Q: A lone tryptophan sits among the helices and strands of this site on a Runella enzyme resembling the ribosomal protein S18 acetylase RimI.

The target is: MAHFRIATTNDIETIAHLHAASWKTTYRGMLSDDYLDNHVTADRIKVWTERIEQPAENQRIILCVDDQERAMGFVCAYGSSTDPFGTFIDNLHAAPELKGRGVGRKLMRKVYEWSLEVYHQPKLYLKVLEDNLPARGFYEKVGGTNQATLTEVMPGGSTVKACRFVWDTFEF

The starting nanobody is: QVQLVESGGGLVQPGGRLRLSCAASGFLFSNRNLQWYRQSPGTERELVAAIGHIGGKTDYGDSVKGRFTISRDNAKTTVYLEMNSLKPEDTATYYCSANPTFKAYWGRGTQVTVSS

Folding the sequences together gives this model.
Amino acid sequence: MAHFRIATTNDIETIAHLHAASWKTTYRGMLSDDYLDNHVTADRIKVWTERIEQPAENQRIILCVDDQERAMGFVCAYGSSTDPFGTFIDNLHAAPELKGRGVGRKLMRKVYEWSLEVYHQPKLYLKVLEDNLPARGFYEKVGGTNQATLTEVMPGGSTVKACRFVWDTFEF
Amino acid sequence: QVQLVESGGGLVQPGGRLRLSCAASGFLFSNRNLQWYRQSPGTERELVAAIGHIGGKTDYGDSVKGRFTISRDNAKTTVYLEMNSLKPEDTATYYCSANPTFKAYWGRGTQVTVSS
């Protein structure tokens, strides 16, 4: 049974390792092999340490866990009442062995509920690499609209094309 | 609080040089990719240059390759853009940016005007 809770400092390594593992497989061919093979894990530990220990005021990190507190996925979002595209989802990841269990949709619903409650903001958006076809397919299935293609800078200095997906509401 | 403050813009003749600086505070600078973007009125922001936080890998927009150089000084928490052989089409507001993924922090910009 899935449980949702706000991440704490005890979750830093869990989140960082989940994020790094996801990138090593999903972003192969999009980010450099050197970054993915030699740097991504340490880099993600540093990033998640900073985010969790020194959170922005509008930041929310939600962890999805099973009955044994094993991590199933996480989401990091930044709420806004004024952003023209709404509340921003910076990261949404599920454990590879748990794909297809609706963890991603449930995490997005939790962000949506928080965004409505705290920011009175029904709109959500995120960015997904153009070449990440499985993730784009998922976002389309949950009602997202591919609004624009953007040039983005990824860790290691590489540039990529990313799609901005937008929701006017999230009812899934 | 995060701050990014650009400086070094100004009016310069075609073929001239400028060095832009962006002083950063309020975040762990060494953990961030750093970028310069530019925007002319009526256009979208375009990537000018990027520098990675691991290994210092750089990337450049096609229109500035060979003319611009991005660098960073982690001890001074500053990113630089050396701009050589400036052209009128380089006229824009230049913004520095920092991000660990897609979440970006932006400065207020510095104006560069290239005209005779």

What kind of evidence is there on mutations in this nanobody?

A: Every structure and outcome here is computed, and nothing comes from measured binding. Numbering runs sequentially along each chain, without an antibody scheme.

Q: The starting nanobody has no reliable placement, so the contacts of its CDR1 residue N31 are unknown. Is the N31G mutant a weaker or stronger partner?

A: Weaker, by prediction. Its placement is also uncertain, so no contact explains why.

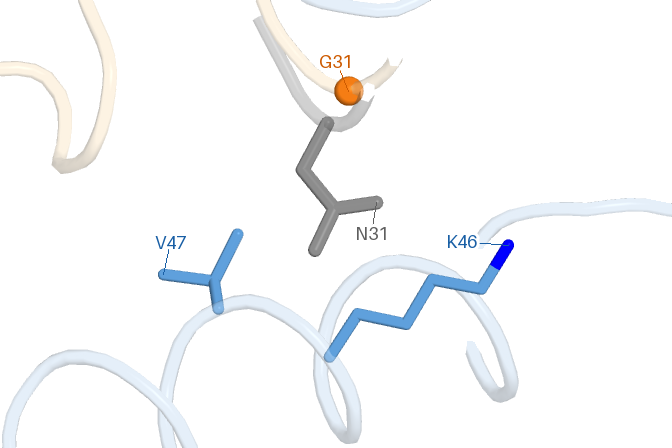
N31G is shown with target K46 and V47, the old side chain gray, the new one orange and the target's residues blue. Only one of the repeated predictions is pictured each time, with dashes for its possible hydrogen bonds; the text goes by what most predictions agree on, which may be fewer bonds.

Q: Does H53N, at an equally unplaced CDR2 position, sacrifice binding strength?

A: No, predicted strength is preserved. The docking stays unresolved, and the start remains the working design.

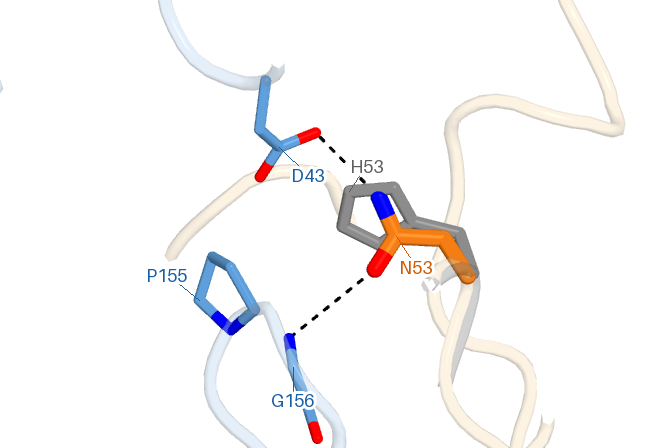
H53N is shown with target D43, P155 and G156.

Q: L28 in CDR1 has no known contacts either. Is binding gained or reduced with L28I?

A: Gained, in the prediction, and this becomes the working design. The nanobody now has a defined position, with I28 resting against target E50 and hydrogen-bonding to it through the backbone. Isoleucine branches nearer the backbone, which may steady the loop.

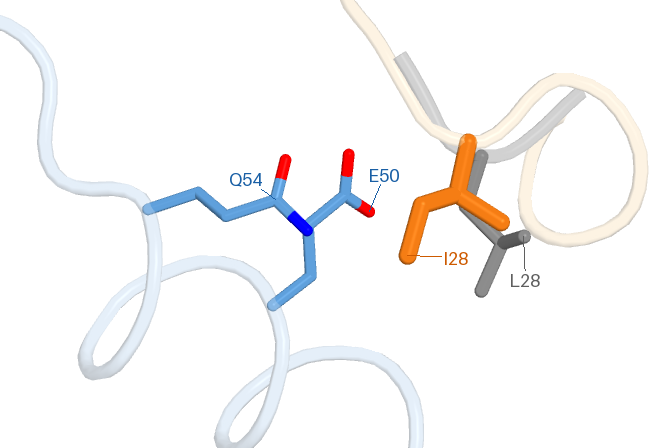
L28I is shown with target E50 and Q54.

Q: P100 in CDR3 lies against target V47, and its backbone hydrogen-bonds to target R44. Does P100V weaken binding?

A: Yes, the predicted loss is large. The mutant has no dependable docking, so proline's rigidity may be supporting the loop in this design.

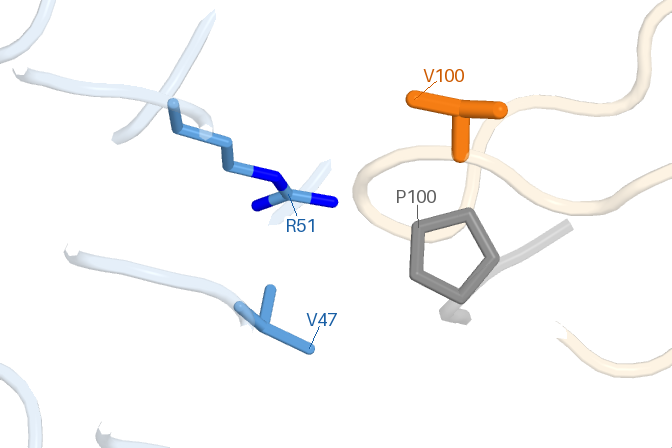
P100V is overlaid on the working design's pose, with target V47 and R51.

Q: N31 now hydrogen-bonds to target E50, and A50 in CDR2 touches target V153. Does N31A/A50F bring about stronger binding than the working design's?

A: No, modelled binding weakens sharply, and the placement becomes uncertain. Alanine cannot make that side-chain bond and phenylalanine may crowd the valine, but their effects cannot be separated.

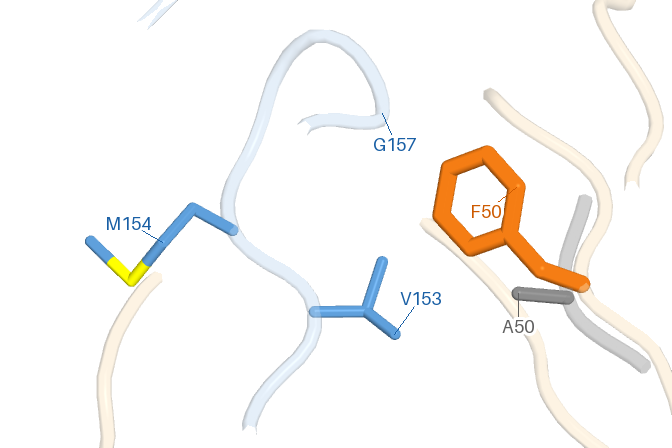
A50F is shown with target V153, M154 and G157.

Q: Q35 in CDR1 also leans on target V153. Is the Q35L mutant a stronger binder?

A: No, it is expected to bind about as well, and Q35 stays. Leucine meets the same valine, suggesting that this contact doesn't need the amide.

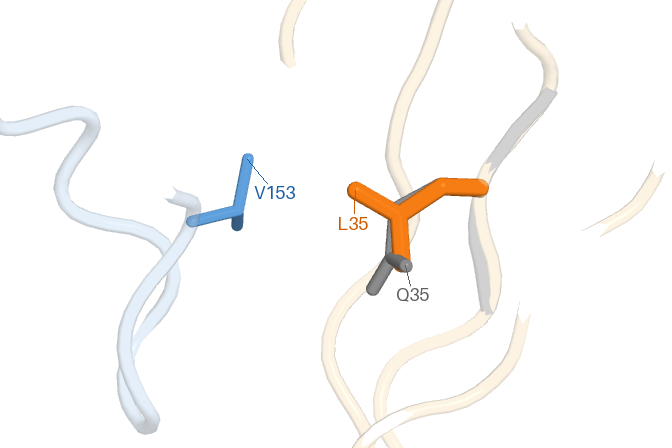
Q35L is shown with target V153.

Q: K103 in CDR3 lies against target Y78, with a backbone hydrogen bond to target D90. Is the K103G mutant a weaker or stronger partner?

A: Weaker, it appears from the prediction, with no settled position. Glycine removes the side chain that meets the aromatic ring and probably loosens the loop.

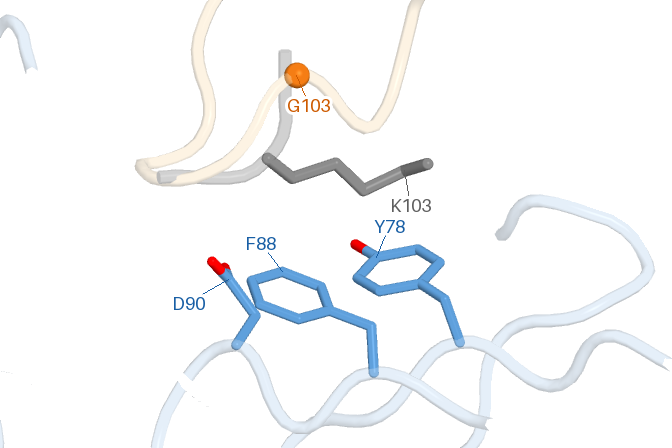
K103G is shown with target Y78, F88 and D90.

Q: N99 in CDR3 only grazes target V153. Does N99L sacrifice binding strength?

A: Yes, a great deal of predicted strength is lost, along with any reliable docking. So faint a contact doesn't explain this; perhaps asparagine helps shape CDR3.

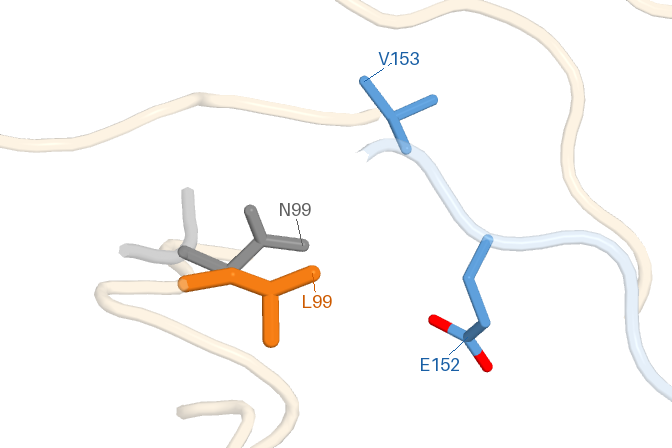
N99L is shown with target E152 and V153.

Q: F102 in CDR3 nestles among target K127, L129, E152, M154 and A162. Is binding gained or reduced with F102P?

A: Reduced, as modelled, and the placement is no longer clear. Proline probably cannot fill the aromatic ring's space, and it may distort the backbone.

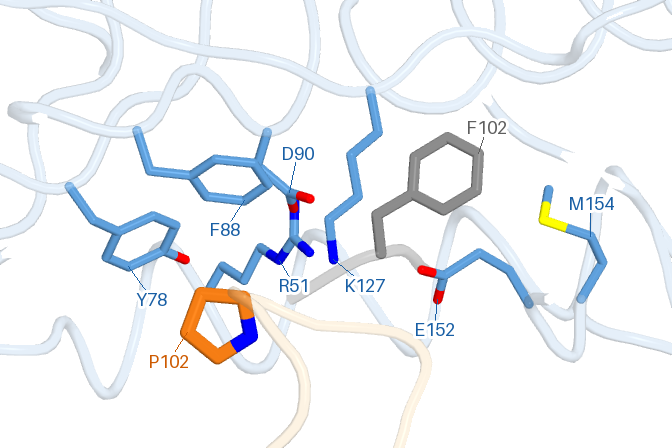
F102P is overlaid on the working design's pose, with target residues including F88, D90, K127, E152 and M154.

Q: H53 now touches target D43 and P155, hydrogen-bonding to the aspartate. Does H53N weaken binding in this setting?

A: No, it strengthens predicted binding and joins the working design. N53 keeps the bond to target D43 and adds one to the backbone of target G156. The same mutation is neutral in the starting design, so its benefit seems to depend on I28.

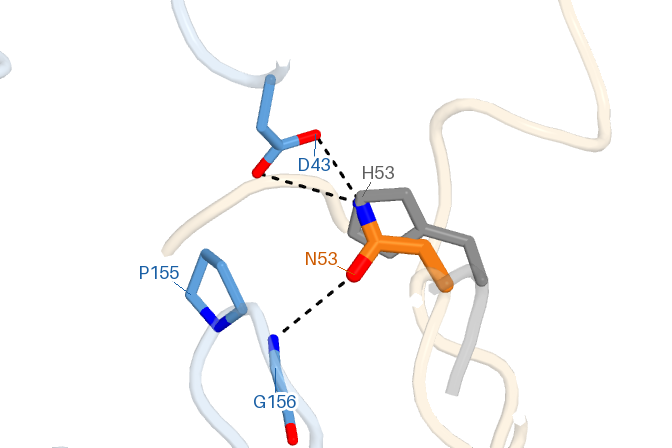
H53N is shown with target D43, P155 and G156.

Q: R32 in CDR1 forms a salt bridge with target E50. Does R32K bring about stronger binding than the working design's?

A: Yes, stronger binding is predicted, and K32 is carried forward. Lysine makes the same salt bridge, so the contacts leave the gain unexplained.

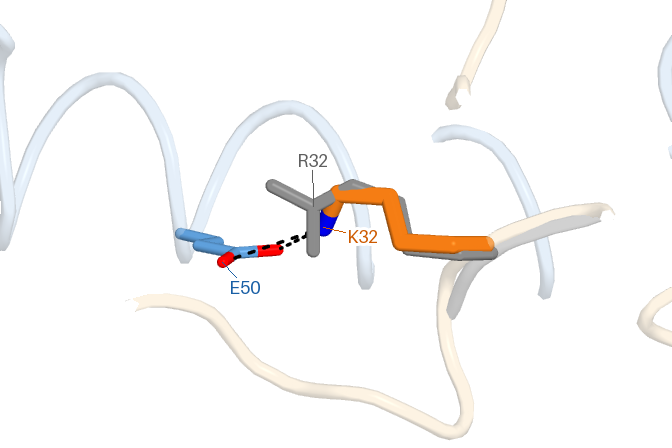
R32K is shown with target E50.

Q: G55 in CDR2 has no lasting contact, while P100 still meets target V47 and R44. Is the G55D/P100V mutant a stronger binder?

A: Yes, stronger by computation, and both mutations enter the working design. V100 still touches target V47 but lacks the backbone bond to target R44, and D55 sits near the like charge of target D34. N31 also loses its contacts with target K46, and N53 its bond to target G156.

These changes don't explain an improvement. P100V alone is very damaging in the earlier design, but G55D is never tested alone, and H53N and R32K are now present too, so neither new mutation can take the credit.

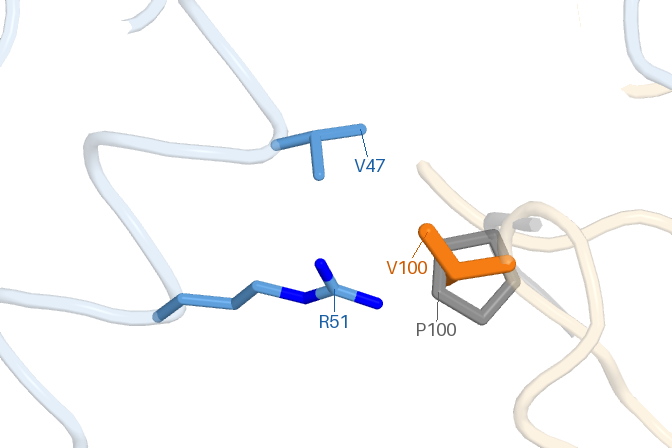
P100V is shown with target V47 and R51.

Q: N31 retains its hydrogen bond to target E50. Is the N31Q mutant a weaker or stronger partner?

A: Weaker, the prediction suggests. Q31 rests on target K46 and gives up that bond, although V100 gains a backbone bond to target R44. The longer side chain probably misplaces the amide.

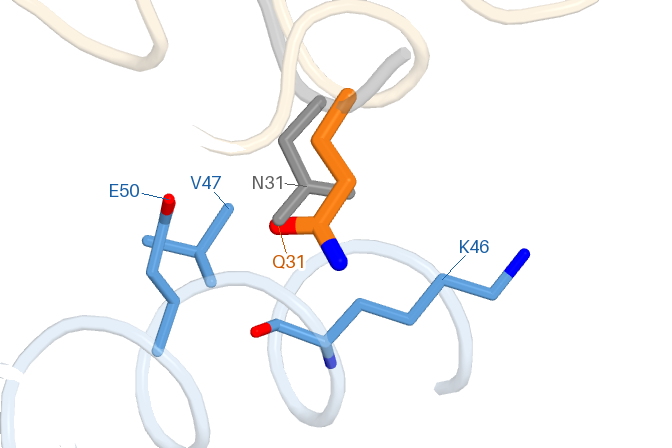
N31Q is shown with target K46, V47 and E50.

Q: K103 now lies against target Y78, F88 and D90, its backbone still bonded to the aspartate. Does K103E sacrifice binding strength?

A: Yes, computed strength falls. Glutamate keeps those contacts, and V100 gains the backbone bond to target R44. The likely cost is a negative charge beside target D90.

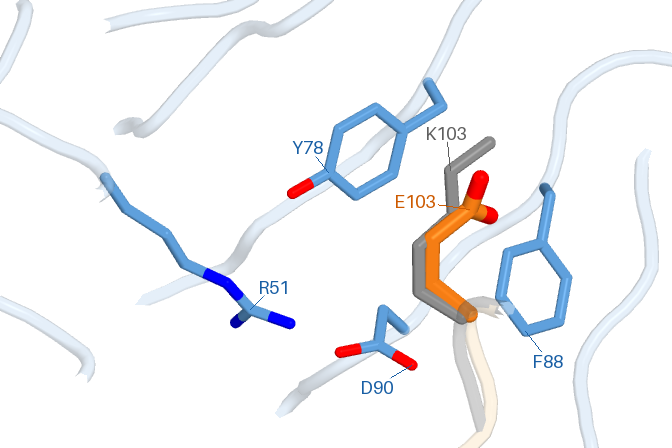
K103E is shown with target R51, Y78, F88 and D90.

Q: N33 in CDR1 touches target V153 and hydrogen-bonds to the backbone of target M154. Is binding gained or reduced with N33F?

A: Reduced, by prediction. F33 lies against target M154 and P155 without that bond, and binder D59 loses its hydrogen bond to target T159. Binder T101 trades target W23 and R44 for bonds to target R51 and D90, while V100 bonds to target R44. The bulky ring may be shifting the interface.

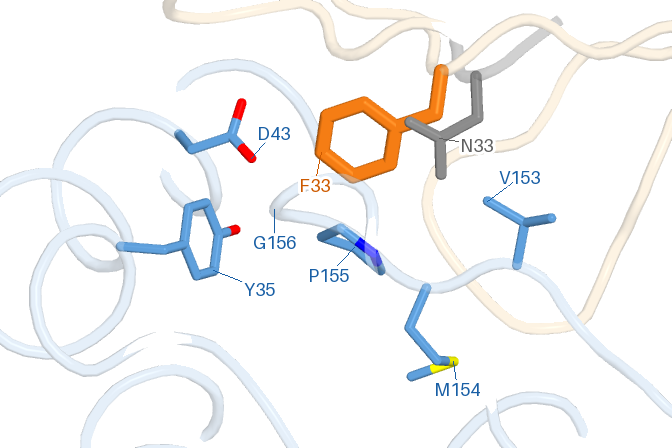
N33F is shown with target residues including V153, M154 and P155.

Q: N31 bonds to target E50, while F102 fills its pocket, now also touching target F88 and bonding through its backbone to target D90. Does N31S/F102L weaken binding?

A: Yes, modelled binding drops steeply. S31 only brushes target D43 and E50. L102 touches target K127, E152 and M154, with a backbone bond to the lysine, but loses target F88, D90, L129 and A162. V100 and T101 change contacts as they do with N33F. Both smaller side chains may fall short, and the blame cannot be divided.

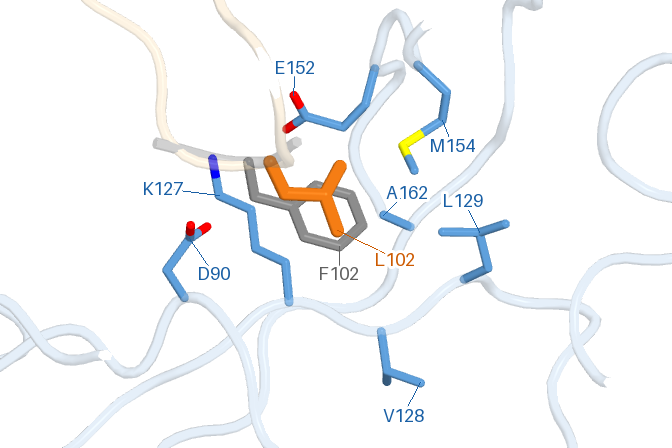
F102L is shown with target residues including D90, K127, L129, M154 and A162.

Q: Which design comes out best overall?

A: The one carrying L28I/R32K/H53N/G55D/P100V. It has a confidently modelled interface and is predicted to bind far better than the start.

Its sequence is: QVQLVESGGGLVQPGGRLRLSCAASGFIFSNKNLQWYRQSPGTERELVAAIGNIDGKTDYGDSVKGRFTISRDNAKTTVYLEMNSLKPEDTATYYCSANVTFKAYWGRGTQVTVSS

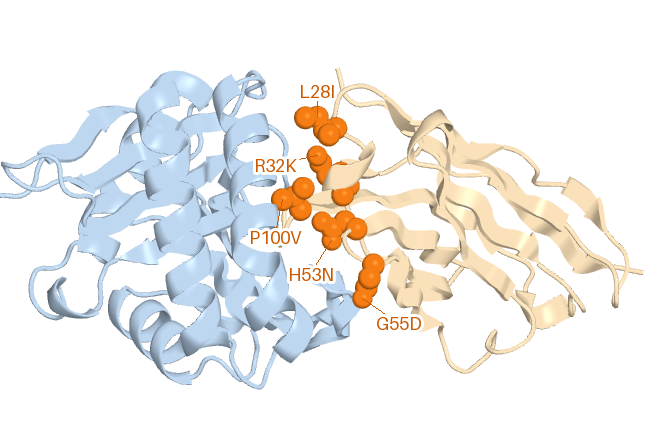
The whole final complex is shown with the target pale blue, the binder pale orange and the side chains that differ from the start as orange spheres.

Q: What does this target want from a binder?

A: In CDR3, the predictions favor aromatic F102 in the pocket around target L129 and M154, and long, positive K103 beside target Y78, F88 and D90. Polar N99 bonds to the backbone of target V153, and T101 meets target W23 and R44. Whether proline or valine suits position 100 appears to depend on the rest of the binder.

Around target E50, they favor branched I28, the short amide of N31 and positive K32. N53 offers another compact amide to target D43, while N33, Q35, L47 and A50 cover target V153, with leucine tolerated at position 35.

They disfavor an aromatic ring at binder position 33, leucine at 99, proline at 102, glycine or glutamate at 103, and removing or lengthening the side chain at 31.